Mutating a minibinder against a Duganella histidine kinase

The target was a histidine kinase from Duganella, represented by a sequence that may be a single domain. Its site combined a largely nonpolar helical surface with neighbouring strands and loops. All complexes were modelled, and the binding outcomes drawn from them are predictions rather than measurements.

Target sequence: MQTSYSSKRVLIVDDNAQAADVASELLDLCGYQTAVAYGGQQGLQAAASFAPDVILLDLGMPGMDGFQLAAALRARPDFRDVALVAFSAWGDNFTRQRTRAAGFDQHLTKPASLDEIVDTIAAACHA

Starting binder, a 65-residue minibinder: MLTVEEIEEIYRRQSREFRRMIRELARRGGERARLGIRLLSLMFAQFSKEVEEALREAEERERRQ

In silico complex, binder last:
Amino acid sequence: MQTSYSSKRVLIVDDNAQAADVASELLDLCGYQTAVAYGGQQGLQAAASFAPDVILLDLGMPGMDGFQLAAALRARPDFRDVALVAFSAWGDNFTRQRTRAAGFDQHLTKPASLDEIVDTIAAACHA
Amino acid sequence: MLTVEEIEEIYRRQSREFRRMIRELARRGGERARLGIRLLSLMFAQFSKEVEEALREAEERERRQ
Repeated sequence: MQTSYSSKRVLIVDDNAQAADVASELLDLCGYQTAVAYGGQQGLQAAASFAPDVILLDLGMPGMDGFQLAAALRARPDFRDVALVAFSAWGDNFTRQRTRAAGFDQHLTKPASLDEIVDTIAAACHA
Repeated sequence: MLTVEEIEEIYRRQSREFRRMIRELARRGGERARLGIRLLSLMFAQFSKEVEEALREAEERERRQ
């Protein structure tokens, strides 16, 4: 029996619909409940309706980017406990400081393996 | 702000990591590995686009100096 089954709810916010859908499919296979949103505004609406435990936010989205979405979420008390994982092209110290300052709990640098994504979700949920 | 050289080094490092991850998944095989490879490919395409933009911006900054 798998003891790693998770009831955690993961929202994936990425304007690249194919990447979001595949990530959702992979995380479903890992036992997560998932939803996808293809932009920052859609992500904010999905956060309200899906009530995620963790949000994987792509930082490079057009329009409302991941930093703006994080700020919007952190400004609302109903999302105070939601874990935010930044998903970024950049893993340098300046970018990591910026994501930390914006209220992200964890930072994933692209490309990231499924194992890294799962481990990061677990770390974000335990914090 | 990152220099052209720093961005190029990041691209080289992450490209090596991408290839390593693909090789490991290919050795495992199976549908989960195939989906993982597909996701890595999509993520790396997006990463590559962001690197191209960052290089263009850094080259313009350095040319103006």

The binder's first helix lay along target residues K110 to S113, while its second ran from target L26 past A19 to W90. Each variant carried mutations in the binder and was compared with the current lead, initially the starting design.

The first variant was L35R+G36I. L35 had rested on target E25 and L26, and G36 had grazed L26. After these mutations, predicted affinity was far lower. No reliable pose emerged, perhaps because arginine suited the leucine surface poorly or isoleucine crowded it.

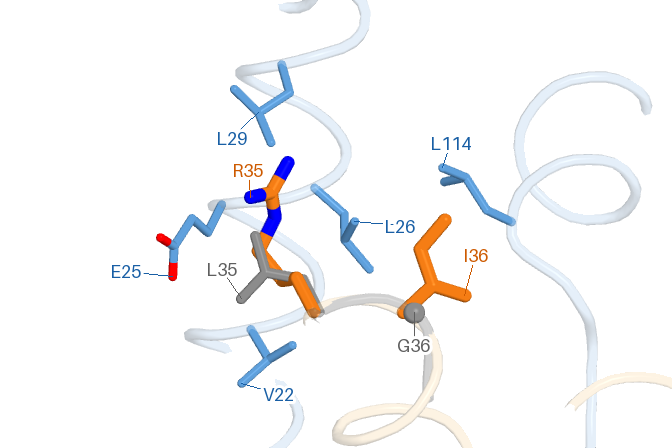
L35R+G36I laid onto the earlier pose near target E25 and L26, with old side chains gray, new ones orange and target residues blue. The close-ups each come from a single predicted structure, whose polar contacts are dashed; the text goes by what most predictions agree on, which may be fewer bonds.

L2I+E50A+A54R changed two residues touching target W90, L2 and A54, and one touching A89, E50. The variant was likely on par with the current lead, which was kept. I2 lost steady contact, A50 and R54 met W90, and binder Q46 reached target K110, so gains and losses may have cancelled.

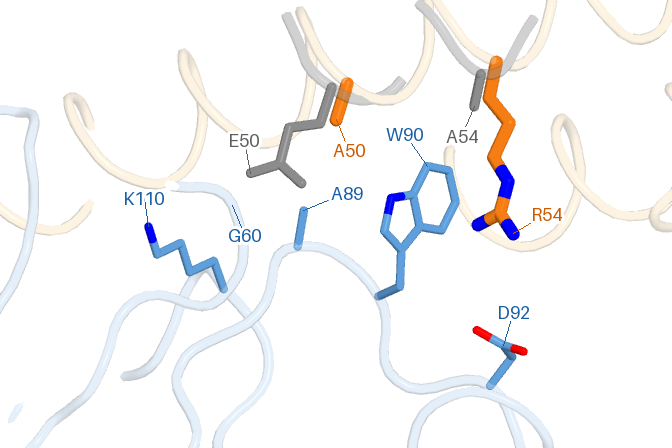
E50A+A54R near target A89, W90 and K110.

In L40Y+A54R, the leucine had only brushed target P111 and A112, and the alanine had touched W90. Predicted binding became far better, making this the current lead. Y40 lay against P111 and hydrogen-bonded to the A112 backbone, while R54 stayed on W90. The tyrosine, offering both a broad ring and a hydroxyl, was the likelier cause, although it was not tested alone.

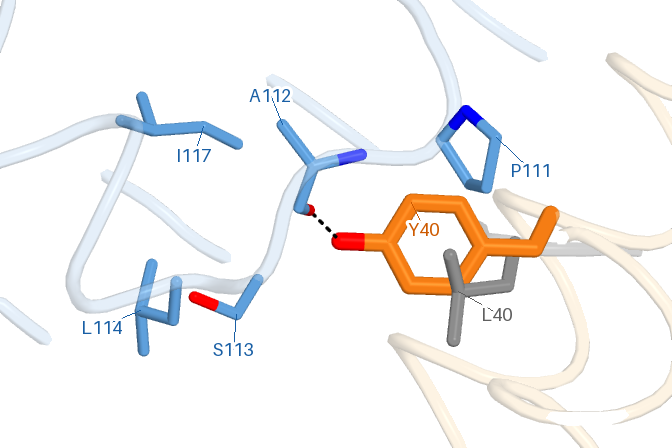
L40Y beside target P111 and A112.

The binder was next altered by M1P+Y11H+G36L, at positions with no steady target contact. Its modelled grip tightened, and all three mutations were carried forward. Only L36 made new contacts, with target L26 and L114, while binder Y40 also reached F87. Leucine plausibly filled a nonpolar gap, though its contribution was not isolated.

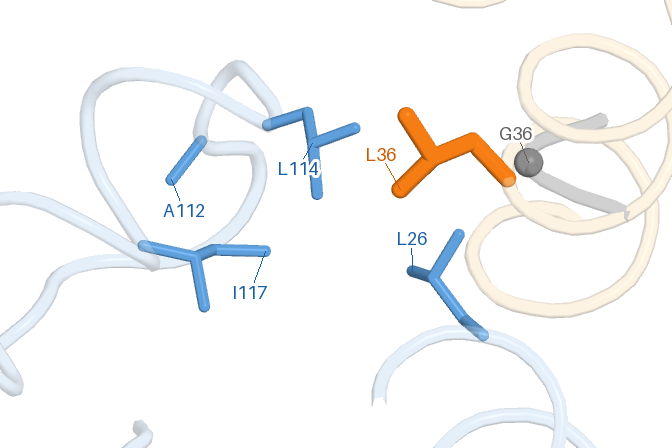
G36L beside target L26 and L114.

L2D+F18P replaced a leucine on target W90 and D92 and a phenylalanine on A89, K110 and P111. Predicted affinity fell steeply, and no dependable pose was found. Proline probably disrupted the first helix while removing an aromatic contact, and aspartate may have been repelled by D92.

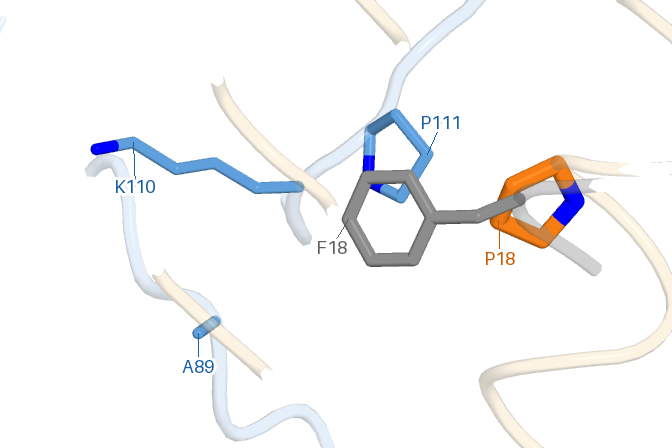
F18P near target A89, K110 and P111.

L2Y+Q14T changed the same leucine and a glutamine that hydrogen-bonded to the backbone of target A89 and K110. This was likely a poorer binder than the current lead. Y2 kept its neighbours and added a hydrogen bond to D92, but T14 only skimmed K110 and P111, and other first-helix contacts disappeared. Threonine was presumably too short to reach the backbone.

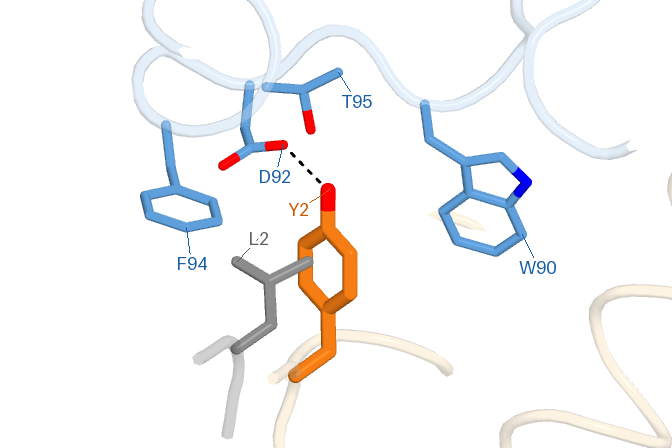
L2Y near target W90 and D92.

In E17L+F18G+R38S, E17 and F18 had both touched target P111, F18 also A89 and K110, and R38 had lain on V22. Computed binding became far worse, with no trustworthy pose. Glycine and serine removed much contact surface, and glycine may also have destabilised the helix.

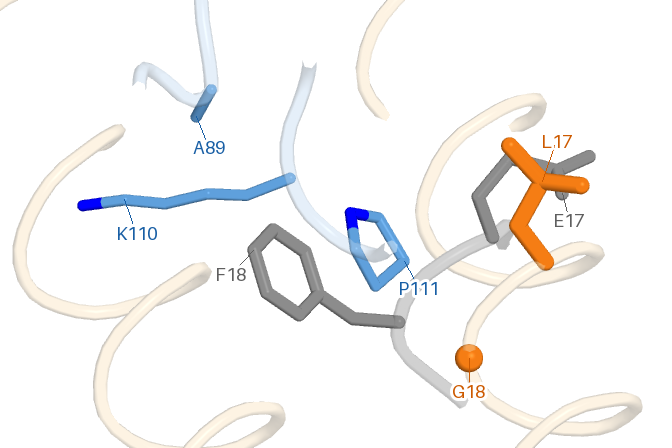
F18G+E17L laid onto the earlier pose near target A89, K110 and P111.

L35F+L39D+M43Q altered a nonpolar stripe: L35 had covered target V22, E25, L26 and L29, L39 had met A19, V22 and A23, and M43 had met A19, F87 and K110. The predicted grip loosened greatly. The binder adopted a different pose in which none of the new residues held steady contact. Burying aspartate against nonpolar side chains was probably especially costly.

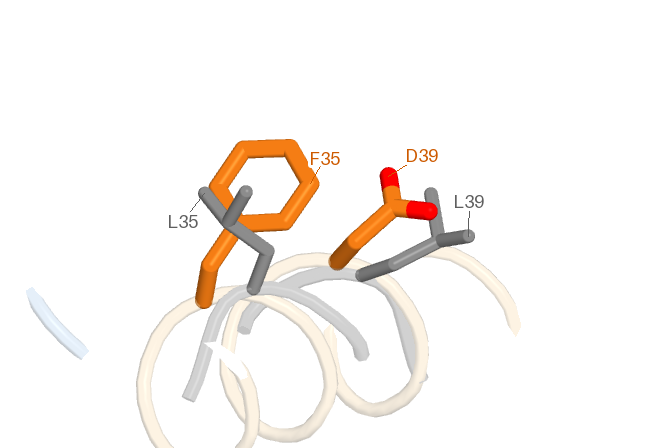
L35F+L39D, with the old binder laid onto the new pose and no target residue close enough to be drawn.

L2Q+I10L replaced two residues that both touched target W90 and D92. Afterwards, predicted affinity was lower. Q2 hardly reached either, and L10 retained only W90, suggesting that the original nonpolar shapes covered this loop better.

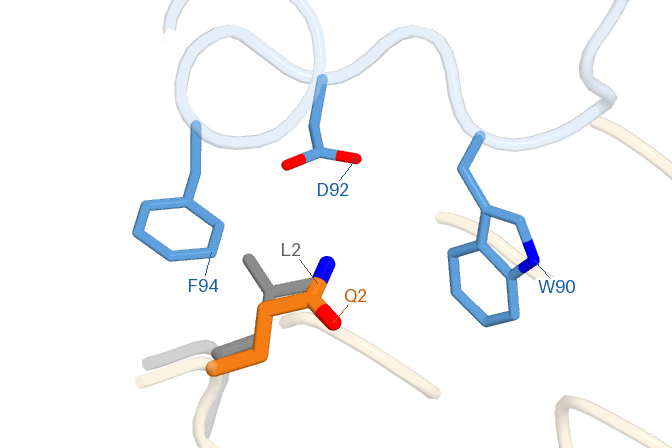
L2Q near target W90 and D92.

I7V+L35G+F47H changed a marginal contact with target W90, the leucine spanning V22 to L29, and a ring on A89 and W90. The result was likely a far poorer binder, and it could not be placed with confidence. Losing the leucine side chain and making the ring more polar plausibly weakened both ends of the interface.

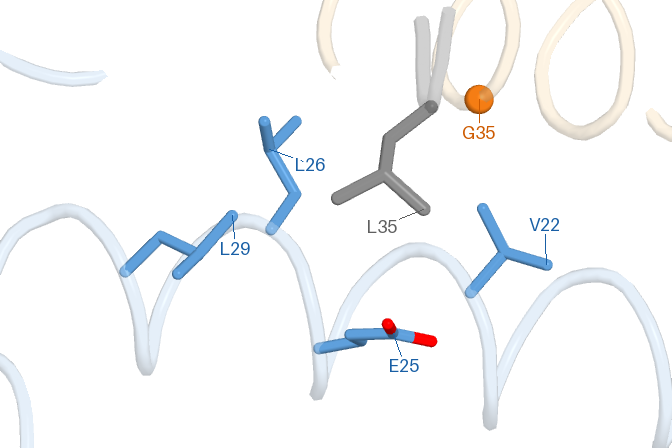
L35G laid onto the earlier pose near target V22, E25, L26 and L29.

With Q14H+F18V+L39F, the residues replaced had engaged the target's A89 and K110 backbone, its P111 region and its A19 patch, respectively. Modelled binding became much worse. H14 touched K110 and P111 without the hydrogen bonds, V18 kept only P111, and F39 left A19 while gaining L26 and F87. Those additions apparently could not offset a weaker hold by the first helix.

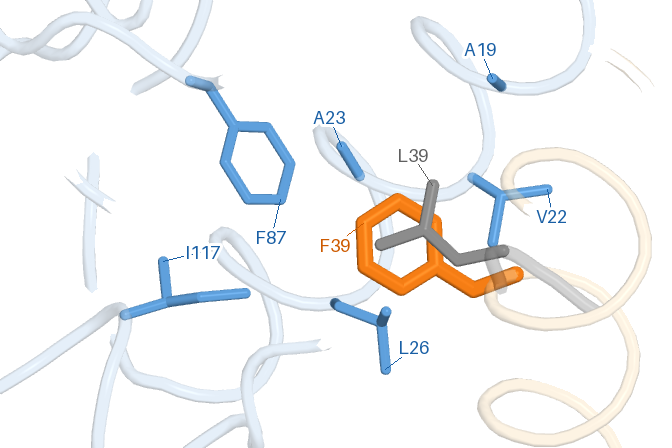
L39F near target A19, V22, A23, L26 and F87.

The binder was then altered by L35I+L42W+F47V, where L35 had spanned target V22 to L29, L42 had touched Q18 and A19, and F47 had touched A89 and W90. Its computed grip slackened sharply. I35 lost V22 and L29, W42 lost A19, and V47 traded W90 for K110. All remained hydrophobic, so shape evidently mattered too.

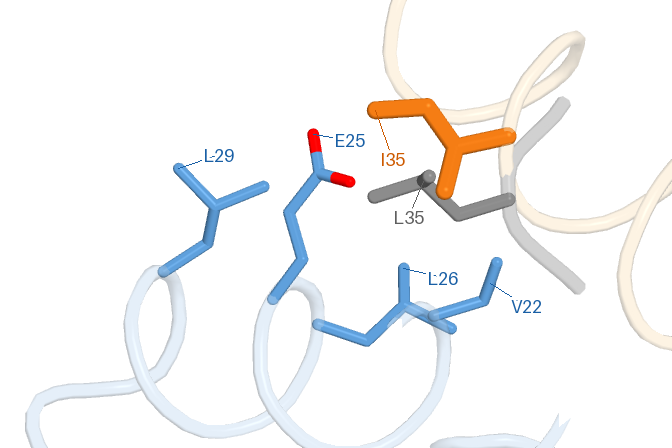
L35I near target V22, E25, L26 and L29.

L36A+L39M replaced leucines on target L26 and L114 and on A19, V22 and A23. Predicted affinity was about the same, and the lead was retained. A36 only grazed L26, but M39 now reached it while keeping V22 and A23. Flexible methionine may have compensated, or L36 may have contributed only modestly.

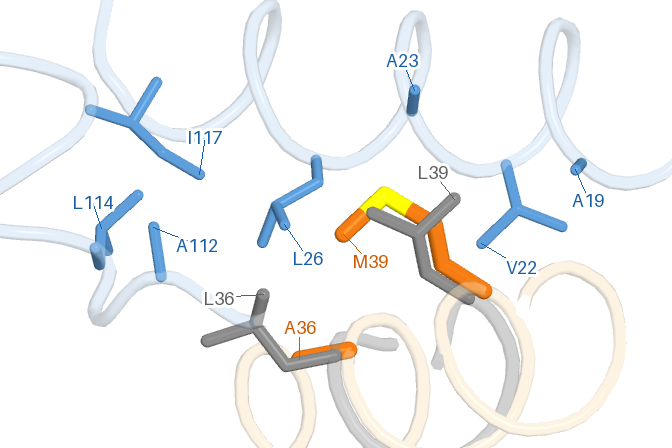
L39M+L36A near target V22, A23, L26 and L114.

In E31P+M43D+F44L, E31 had touched target L29 close to the like-charged E25, M43 had met A19, F87 and K110, and F44 had lacked steady contact. The variant was likely a better binder and became the current lead. D43 formed a salt bridge with K110, despite lying near target D14; P31 just brushed L29, and L44 stayed clear of the target. The ion pair, relief of repulsion from E25, or both could explain the gain.

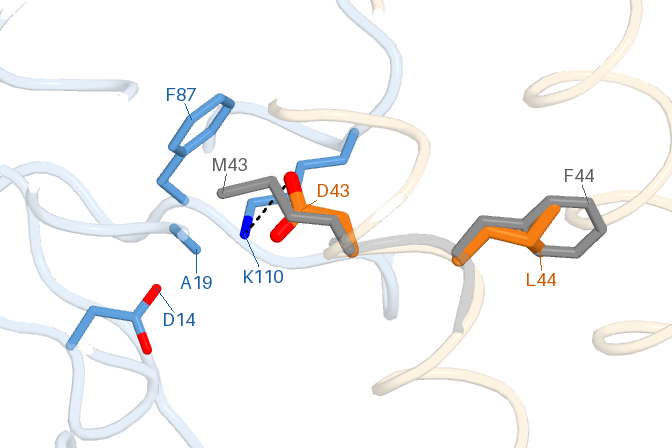
M43D+F44L near target D14, F87 and K110.

L2T+L35Q+Y40L changed the leucines on target W90 and L26, along with the tyrosine that lay on F87 and K110 to A112. Predicted binding worsened. T2 merely skimmed target F94, Q35 kept L26 and hydrogen-bonded to E25, and L40 touched only P111. The new polar bond apparently did not repay the lost surface and the lost bond to the A112 backbone.

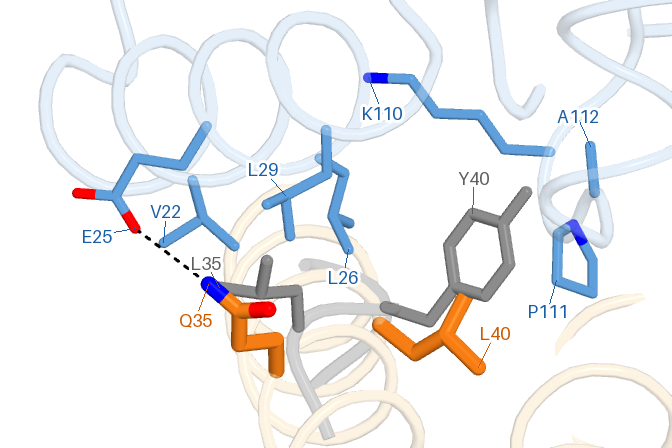
L35Q+Y40L near target E25, L26, P111 and A112.

The binder was also altered by L2Y+Y40M, replacing the leucine on target W90 and D92 and the tyrosine bonded to A112. Its predicted grip became far looser. The pose shifted, and neither new residue held steady contact. Y2 had reached the target in an earlier variant, which pointed, without proof, to the loss of Y40.

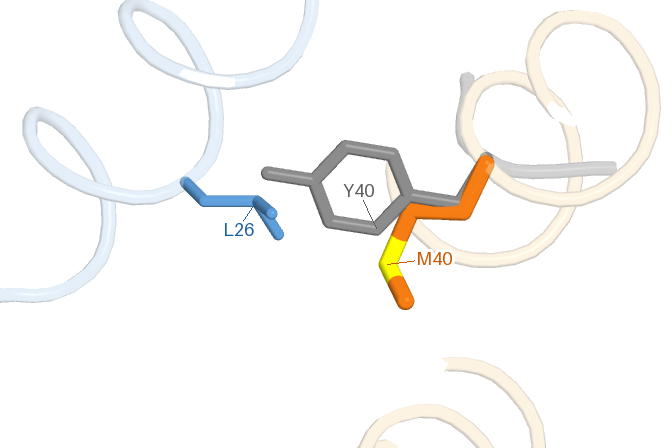
Y40M near target L26, with the old binder laid onto the new pose.

R38A+Y40N removed the arginine on target V22 and the same tyrosine. After this, computed affinity was far lower, and no credible pose remained. Asparagine can form hydrogen bonds but probably lacked the reach and surface of tyrosine, and shortening R38 may have added to the loss.

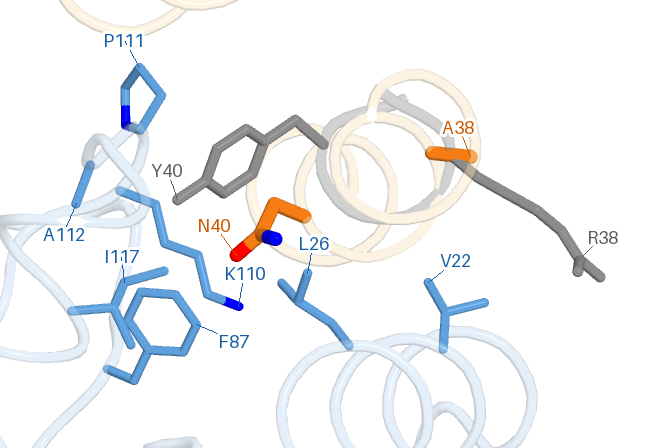
Y40N+R38A laid onto the earlier pose near target V22, F87, P111 and A112.

L39H+F47Y replaced a leucine on target A19 and A23 and the phenylalanine on A89 and W90. This was likely a far poorer binder than the current lead. Y47 kept both contacts, while H39 touched A19 and F87 and hydrogen-bonded to K110 and the A19 backbone. The contacts alone did not explain so large a fall, though burying polar groups may have been costly.

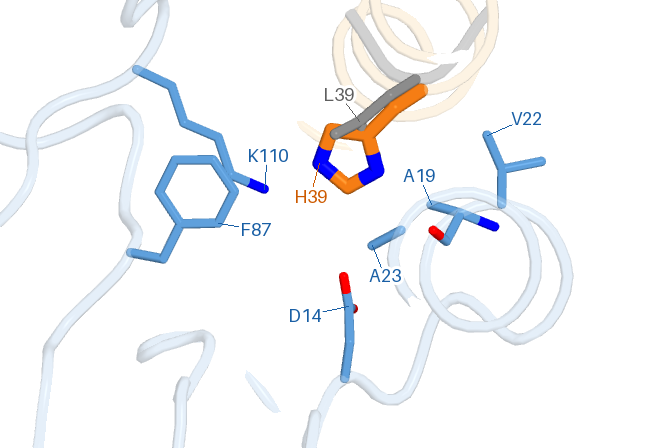
L39H near target A19, F87 and K110.

The best design overall was therefore the lead produced by E31P+M43D+F44L, which also carried L40Y+A54R and M1P+Y11H+G36L. It was predicted to bind far better than the starting design, with a confidently modelled interface.

Final binder: PLTVEEIEEIHRRQSREFRRMIRELARRGGPRARLLIRLYSLDLAQFSKEVEERLREAEERERRQ

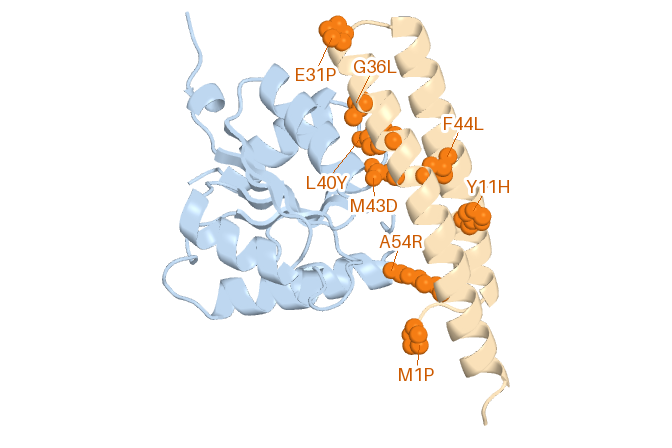
The final complex, with the target pale blue, the binder pale orange and side chains that differ from the start as orange spheres.

The predictions favoured a binder that covered three parts of this target, although mutations always came in groups and individual roles remained inferred. On the target's helical face, from A19 to L29, they favoured leucine at binder positions 35 and 42 and a flexible nonpolar residue at 39. Leucine suited position 36, though alanine was tolerated alongside M39. Around target K110 to A112, they favoured Y40 and Q14, each long enough to hydrogen-bond to the backbone, with the F18 ring against P111 and probably aspartate at 43 to pair with K110. Around target W90, they favoured the nonpolar binder residues L2, I10 and F47.

The changes to avoid, on these predictions, were polar or charged residues at binder positions 35 and 39, smaller replacements for Q14, F18 or Y40, and proline or glycine in the middle of the first helix. Added hydrogen bonds did not rescue variants that gave up well-fitted contacts elsewhere.